Researcher: An arginine on a helix stands out at this site on the reductase C-terminal domain-containing protein from Caballeronia arvi. The binder is a nanobody, numbered sequentially rather than by an antibody scheme.

The target sequence is: MAGIPRAGDAVFARTSPEDSGATVLHVRGDLLVGVETINRPRNFLLARTAINRGQRLDVDLFGQGAQPLNAALL

The starting nanobody is: QVQLVESGGGSVQAGGSLRLSCAASGYTLSSYIFGWFRQAPGKEREGVAALDARDGSTYYADSVKGRFTVSLDNAKNTVYLQMNSLKPEDTALYYCAADDLRRPGDDSADDDIYWGQGTQVTVSA

A model of the two together, with the target as the first chain:
């Protein structure tokens, strides 16, 4: 189990209206603890395995929006 | 470049089993994450299983946990999805996917990972 989201975790979201894509990450401190995706299969794979491995997220890099998820995983 | 070819789909009665295969081209697979996705008619494609080739760790969607097993045979460069206790709601087009962790992405729906052509699984009541 990679982690259990709880109240107070930070939520970072990216959406793309043009293709209805979405990636929503749940972060505790800088630890990635949850993921939800729509039409973003790579982000699903990256995030699910990152949660299993206990990886941390560069929240500033991901939150600023320009870099793909794999570049923001530590 | 990685090419993925699925096989093993077919029709089976509820309670039956199928084993899907995804043959990968001749690259070293140790830096890849593999995934199985499925899409039923009128529904969005959903991830059902993943395997991280770096350490062998796996993920399963709650709807298939305990029934499906993903595995990798390095000698054959093949990822498998063993599907047991199949239910009619498992009916879908199943896709193998592979992500080379060294490749940069662009956060788009279409270009971030490698896909197979898909193999149909049909489960009748």
């Amino acid at each position: 189990m990679a982690g259990i989201p709880r109240a107070g975790d930070a939520v970072f979201a990216r959406t793309s209206p043009e293709d209805s894509g979405a990636t929503v990450l749940h972060v505790r401190g800088d630890l990635l603890v949850g993921v939800e995706t729509i039409n973003r299969p790579r982000n699903f794979l990256l995030a699910r395995t990152a949660i299993n491995r206990g990886q941390r997220l560069d929240v500033d890099l991901f939150g600023q929006g320009a870099q793909p998820l794999n570049a923001a995983l530590l | 470049q990685v090419q993925l070819v699925e096989s093993g789909g077919g029709s089976v009665q509820a309670g039956g089993s199928l084993r899907l295969s995804c043959a990968a081209s001749g690259y070293t697979l140790s830096s890849y994450i593999f995934g199985w996705f499925r899409q039923a008619p009128g529904k969005e494609r959903e991830g059902v299983a993943a395997l991280d080739a770096r350490d062998g760790s796996t993920y399963y969607a709650d709807s298939v946990k305990g029934r499906f097993t993903v595995s990798l045979d390095n000698a054959k460069n093949t990822v498998y999805l063993q599907m047991n206790s199949l239910k009619p709601e498992d009916t879908a087009l199943y896709y193998c996917a592979a992500d080379d962790l060294r490749r940069p992405g662009d956060d788009s729906a279409d270009d971030d990972i490698y896909w197979g052509q898909g193999t149909q699984v049909t489960v009748s009541a």

Modeller: That arginine is the target's R42, which faces the nanobody's CDR3. Every structure here, and every verdict on whether binding rises, falls or holds, is computed rather than measured.

Researcher: The start is our incumbent. In CDR1, I33 rests against target L45, L46 and T49; in CDR3, G105 grazes target R42, P68 and N70. Is the predicted effect of I33L with G105F on affinity positive, negative, or null?

Modeller: Null, so neither is kept. L33 has the same partners, F105 lies against target R42, L46, P68 and N70, and binder A109 meets target D19. The added contact brings no evident benefit.

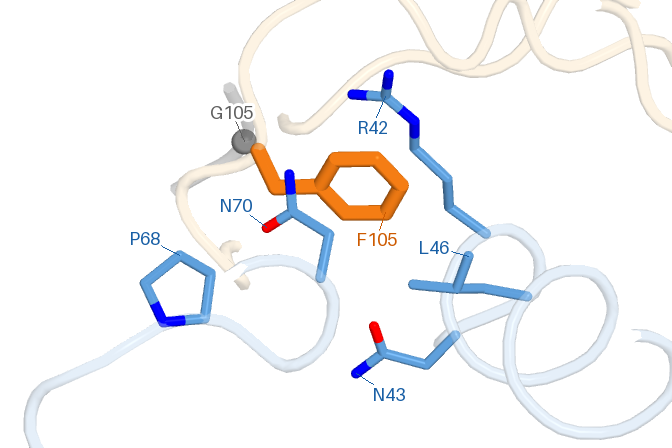
G105F, with the old side chain gray, the new one orange, and target R42, N43, L46, P68 and N70 blue. The close-ups each come from a single predicted structure, whose polar contacts are dashed; the text counts only contacts that most of the models share.

Researcher: D99 in CDR3 sits against target R42 and forms a salt bridge with it. Is D99H predicted to outperform the incumbent?

Modeller: No, they perform alike. H99 loses the bridge but touches target R42 and L46. A backbone hydrogen bond to R42 passes from binder R103 to D106, and binder R54 leaves target R53. Gains and losses may cancel.

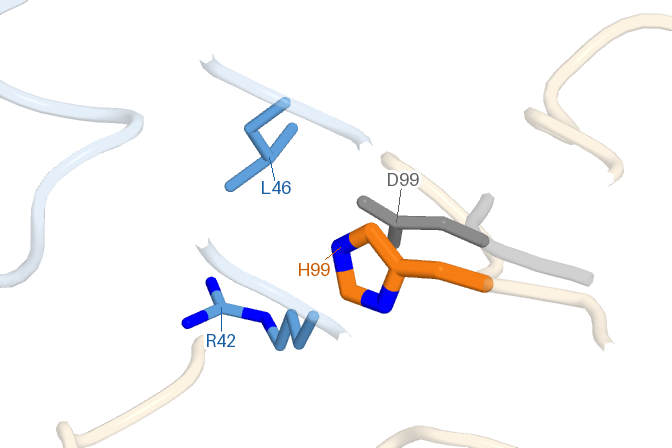
D99H beside target R42 and L46.

Researcher: D55 in CDR2 makes a salt bridge with target R53. Up, down, or flat: how does D55Q affect modelled binding?

Modeller: Down. Removing a negative charge near an arginine could be the cause, but Q55 cannot be placed reliably, so that explanation is tentative.

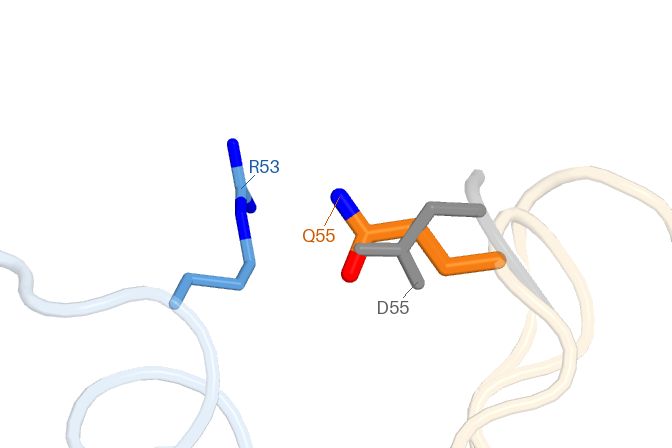
D55Q beside target R53.

Researcher: L101 in CDR3 only brushes target L46. True or false: L101P is expected to boost affinity.

Modeller: True, predicted affinity rises greatly, and this design becomes the incumbent. P101 makes a backbone hydrogen bond to target N70. Proline restricts the backbone, so it may hold the loop in a shape suited to the site while sacrificing little leucine contact.

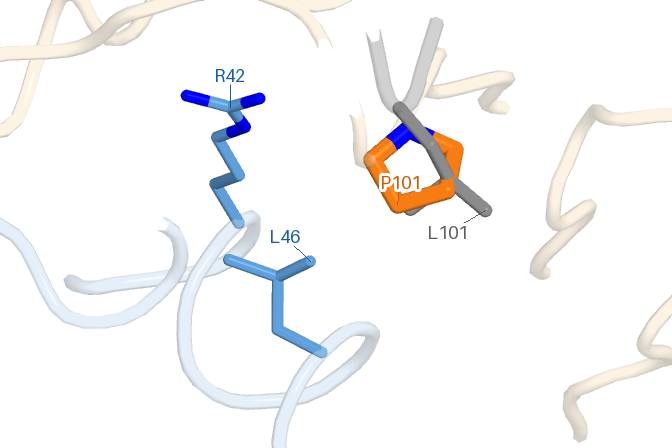
L101P with target R42 and L46.

Researcher: D111 in CDR3 leans on target R42. Is the computed effect of D111E positive, negative, or null?

Modeller: Null. The longer acid keeps that contact and adds a salt bridge to R42. With binder D99 already pairing with that arginine, another charge may add little.

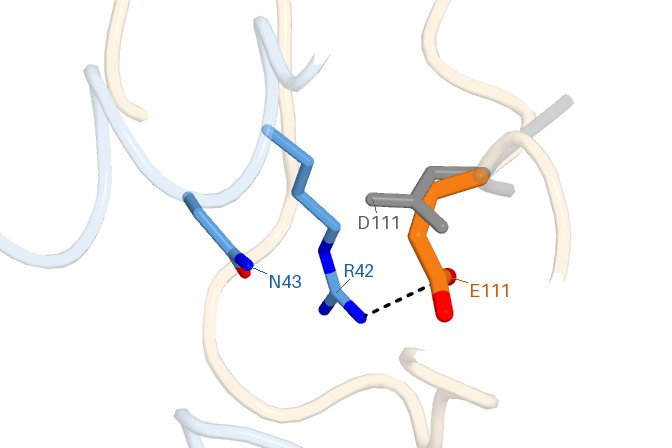
D111E near target R42 and N43.

Researcher: F34 in CDR1 scarcely reaches target L45. D107 in CDR3 touches and ion-pairs with target R14, hydrogen-bonds to target N43, and has a backbone bond to target R40. Is F34W with D107R predicted to beat the incumbent?

Modeller: No, they come out alike. W34 remains marginal. R107 gives up those polar links and lies against the like-charged R14, but bonds to the backbone of target G65. The contacts don't explain why this is tolerated.

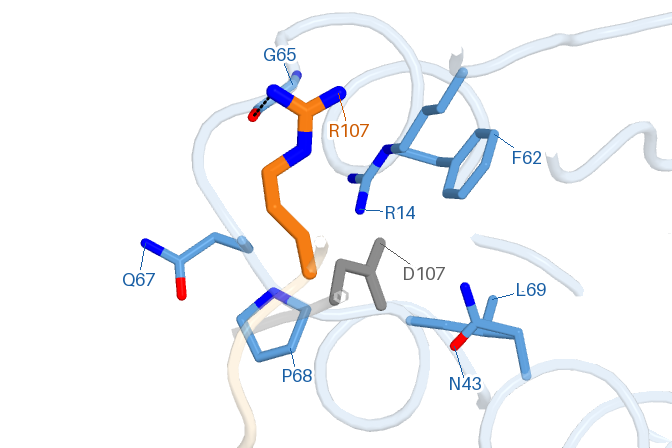
D107R among target residues including R14, N43 and G65.

Researcher: Y59 in CDR2 lies against target F44 and R48, hydrogen-bonding to the latter. Does Y59Q send predicted binding up, down, or leave it flat?

Modeller: Up, and Y59Q joins L101P in the incumbent. Q59 touches target R48 and N52 and hydrogen-bonds to N52. Binder S57 also meets and bonds to N52, while binder Y60 gains a backbone bond to R48. The slimmer amide probably lets this stretch settle into a better polar network.

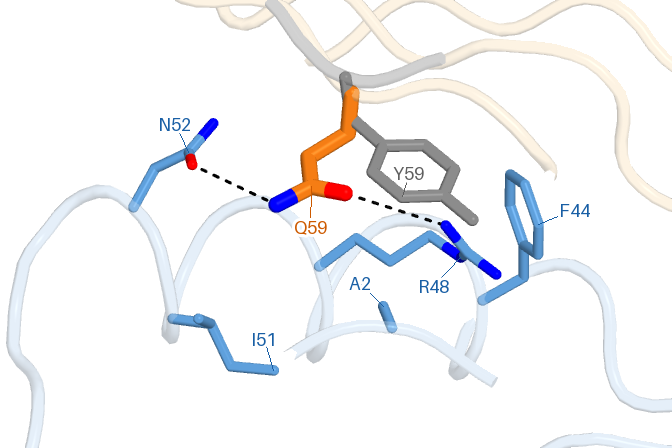
Y59Q with target F44, R48, I51 and N52.

Researcher: A50 in CDR2 makes only glancing contact with target F44, L45 and T49. True or false: A50F would raise predicted affinity.

Modeller: False; it falls steeply. F50 presses on target F44, L45 and R48, and binder Q59, R103 and A109 gain contacts. However, binder F37 loses target P41 and L45, and binder D52 loses target T49. The ring seems to wedge its neighbours off the helix.

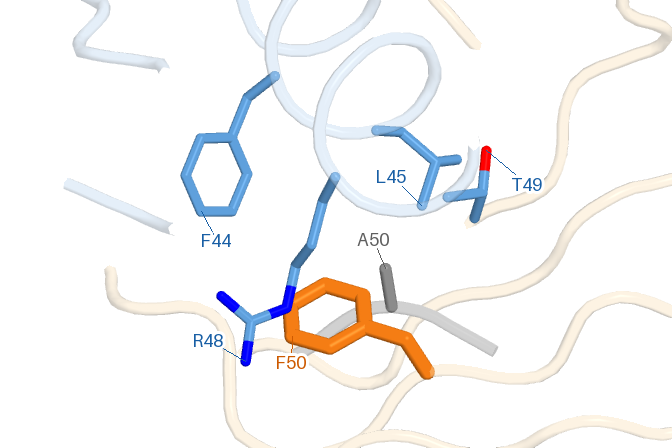
A50F facing target F44, L45, R48 and T49.

Researcher: The binder's D52, in CDR2, touches target T49 and forms a salt bridge with target R53. Is the modelled effect of D52G positive, negative, or null?

Modeller: Negative. Glycine hardly reaches either partner. Binder D55 takes over from R54 in resting against target R53, and binder S57 loses its bond to target N52. The aspartate likely supplies both charge pairing and support for the loop.

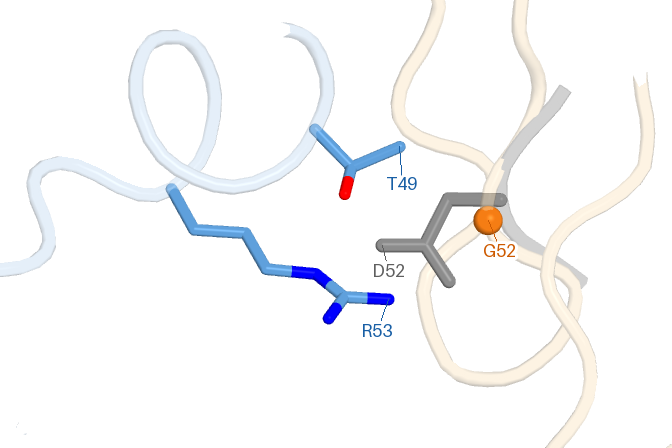
D52G beside target T49 and R53.

Researcher: Back to binder I33, against target L45, L46 and T49. Is I33L alone predicted to outperform the incumbent?

Modeller: No, they perform alike, so isoleucine stays. Leucine meets the same residues, suggesting that this largely hydrophobic patch accepts either branching pattern.

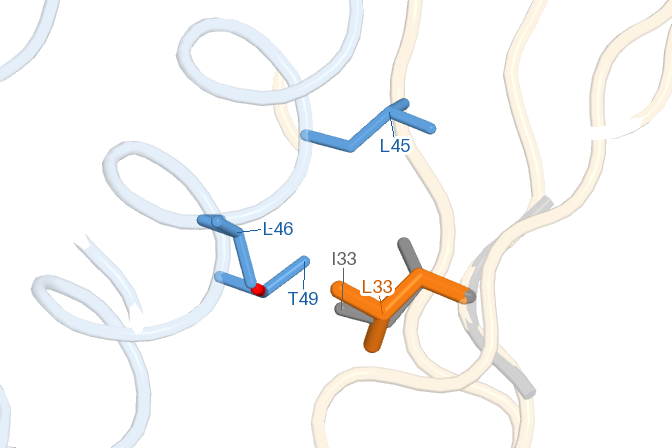
I33L against target L45, L46 and T49.

Researcher: Binder D99 still touches and ion-pairs with target R42. Up, down, or flat: what does D99E do to computed binding?

Modeller: Down. E99 keeps the salt bridge and extends to target L45 and L46, while binder D112 replaces I113 against R42. Since the charge is unchanged, the extra length probably disturbs the fit.

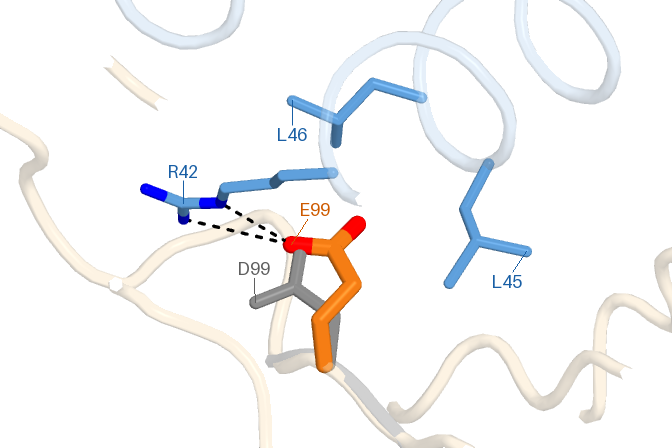
D99E with target R42, L45 and L46.

Researcher: True or false: D99M, replacing that same partner of target R42, would improve predicted affinity.

Modeller: False; it drops. M99 touches target R42, L45 and L46 without a salt bridge. Binder G105 and D107 gain hydrogen bonds, but the backbone bonds from binder D100 to target R42 and binder P101 to target N70 disappear. Glutamate and methionine both reach L45, whereas histidine, tolerated in an earlier incumbent, does not. Reach may therefore matter more than charge.

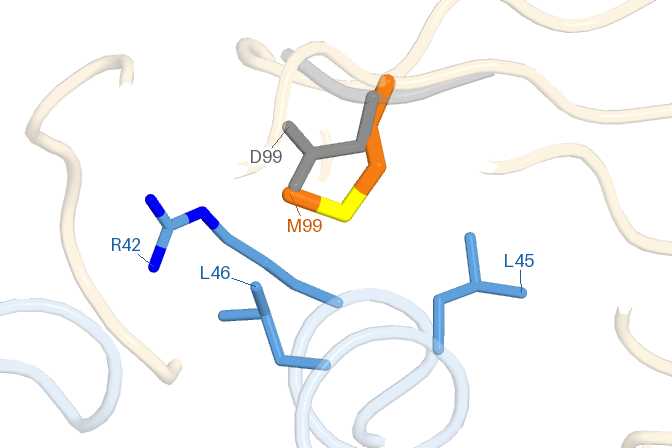
D99M with target R42, L45 and L46.

Researcher: D110 in CDR3 has no lasting contact with the target. Is the expected effect of D110E positive, negative, or null?

Modeller: Null. E110 finds no regular partner either, so the target presumably sees little difference between the acids.

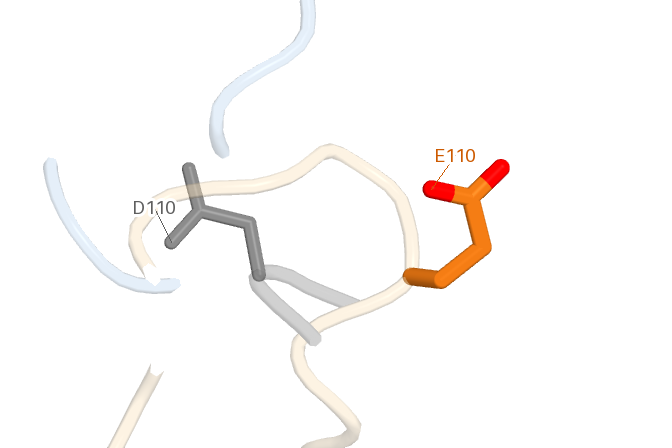
D110E, with the old binder laid onto the new pose and no target residue near enough to draw.

Researcher: R54 in CDR2 lies against target R53, positive charge beside positive charge. Is R54V predicted to bind better than the incumbent?

Modeller: No, about the same. V54 just skims R53, and binder D55 loses its salt bridge there. Binder P104 gains a backbone bond to target R42, and binder A109 meets target D19. Relief from repulsion may be offset by the lost contacts.

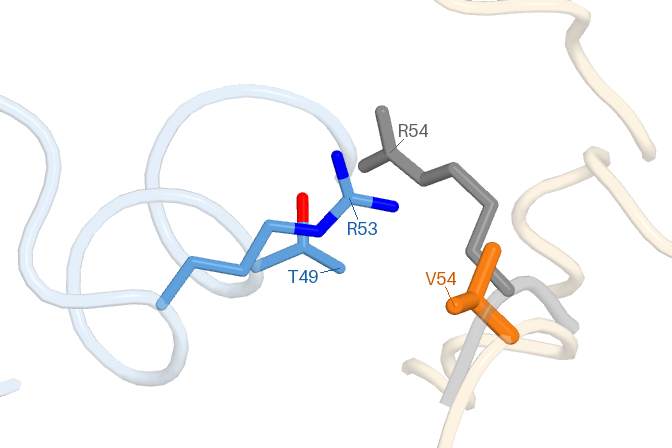
R54V near target T49 and R53.

Researcher: D106 in CDR3 grazes target P68. Is modelled binding up, down, or flat with D106W?

Modeller: Flat. Even tryptophan only brushes P68, which suggests that this side chain points mostly away from the target.

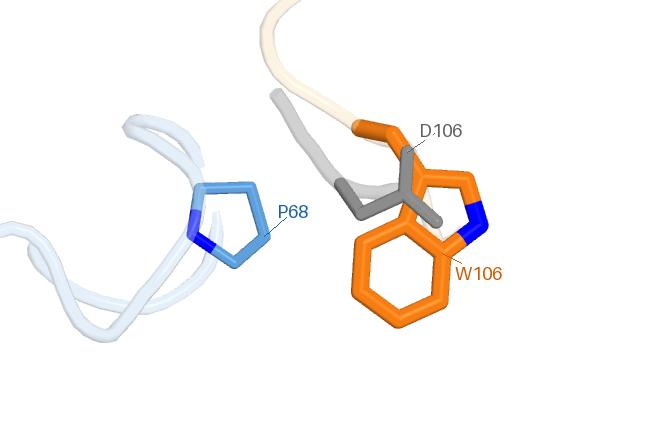
D106W near target P68.

Researcher: I113 in CDR3 rests on target P41 and R42. True or false: I113M is expected to boost affinity.

Modeller: False; predicted affinity stays level. Methionine covers the same residues, so either nonpolar side chain appears adequate.

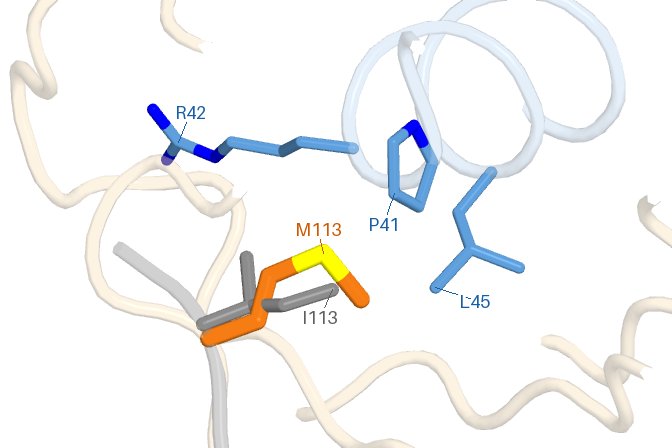
I113M with target P41, R42 and L45.

Researcher: Take binder R54 again, next to the like-charged target R53. Is the predicted effect of R54Q positive, negative, or null?

Modeller: Null. Q54 hydrogen-bonds to R53, but binder D55 again loses its bridge, perhaps an even trade. Both edits at position 54 shed that bridge without net cost, so its loss may not fully explain D55Q.

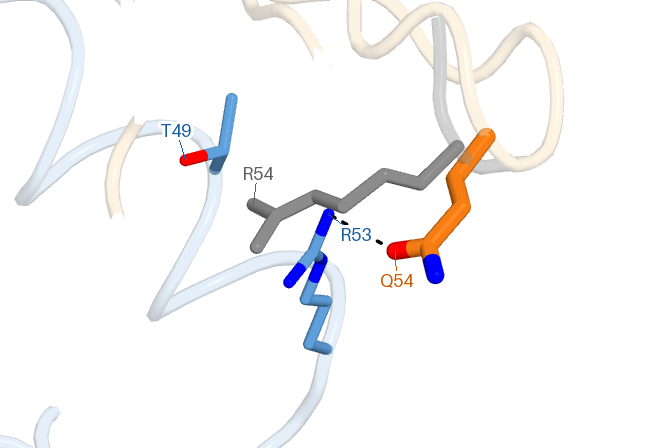
R54Q near target T49 and R53.

Researcher: Binder I33 contacts target L45, L46 and T49, while P104 in CDR3 hardly meets target R42 and N70. Is I33L with P104L predicted to outperform the incumbent?

Modeller: Yes, it does, and both edits are kept. L33 has the same partners, while L104 makes a backbone hydrogen bond to target R42 and nestles against target P68. Since I33L alone is neutral in this incumbent, P104L is the likely source, though it may depend on L33. Replacing proline may let the backbone adjust while leucine adds nonpolar contact.

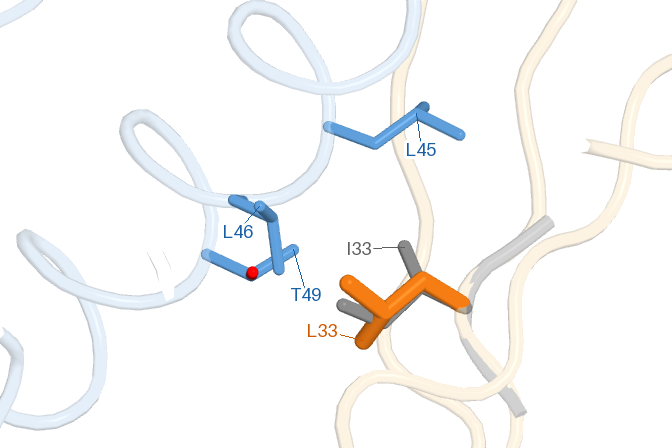
I33L beside target L45, L46 and T49.

Researcher: Which design is best overall?

Modeller: The one carrying I33L, Y59Q, L101P and P104L. It is predicted to bind far better than the start, and its interface is modelled with confidence.

Its sequence is: QVQLVESGGGSVQAGGSLRLSCAASGYTLSSYLFGWFRQAPGKEREGVAALDARDGSTQYADSVKGRFTVSLDNAKNTVYLQMNSLKPEDTALYYCAADDPRRLGDDSADDDIYWGQGTQVTVSA

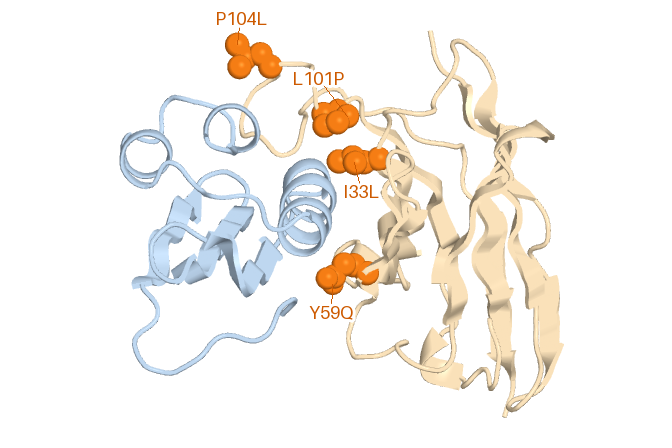
The whole final complex, with the target pale blue, the binder pale orange, and side chains that differ from the start as orange spheres.

Researcher: What does this target want from a binder?

Modeller: The predictions favor a CDR3 shaped to offer its backbone to target R42 and N70, with proline at binder position 101 and leucine at 104. Binder D99 and D111 pair with R42, although extra charge pairing alone shows no benefit. In CDR2, they favor glutamine at 59, bonding to target N52, and aspartates at 52 and 55, facing target R53.

Between those polar regions, they favor nonpolar cover for target P41, F44, L45 and L46. That comes from leucine or isoleucine at binder position 33, isoleucine or methionine at 113, and framework F37 and W115, neither of which is varied here. Binder positions 54, 106 and 110 tolerate the edits tried.

The predictions argue against a bulky ring at binder position 50, a long flexible side chain at 99, and giving up the aspartate at 52 or 55. Added contact seems to help only when the surrounding fit survives.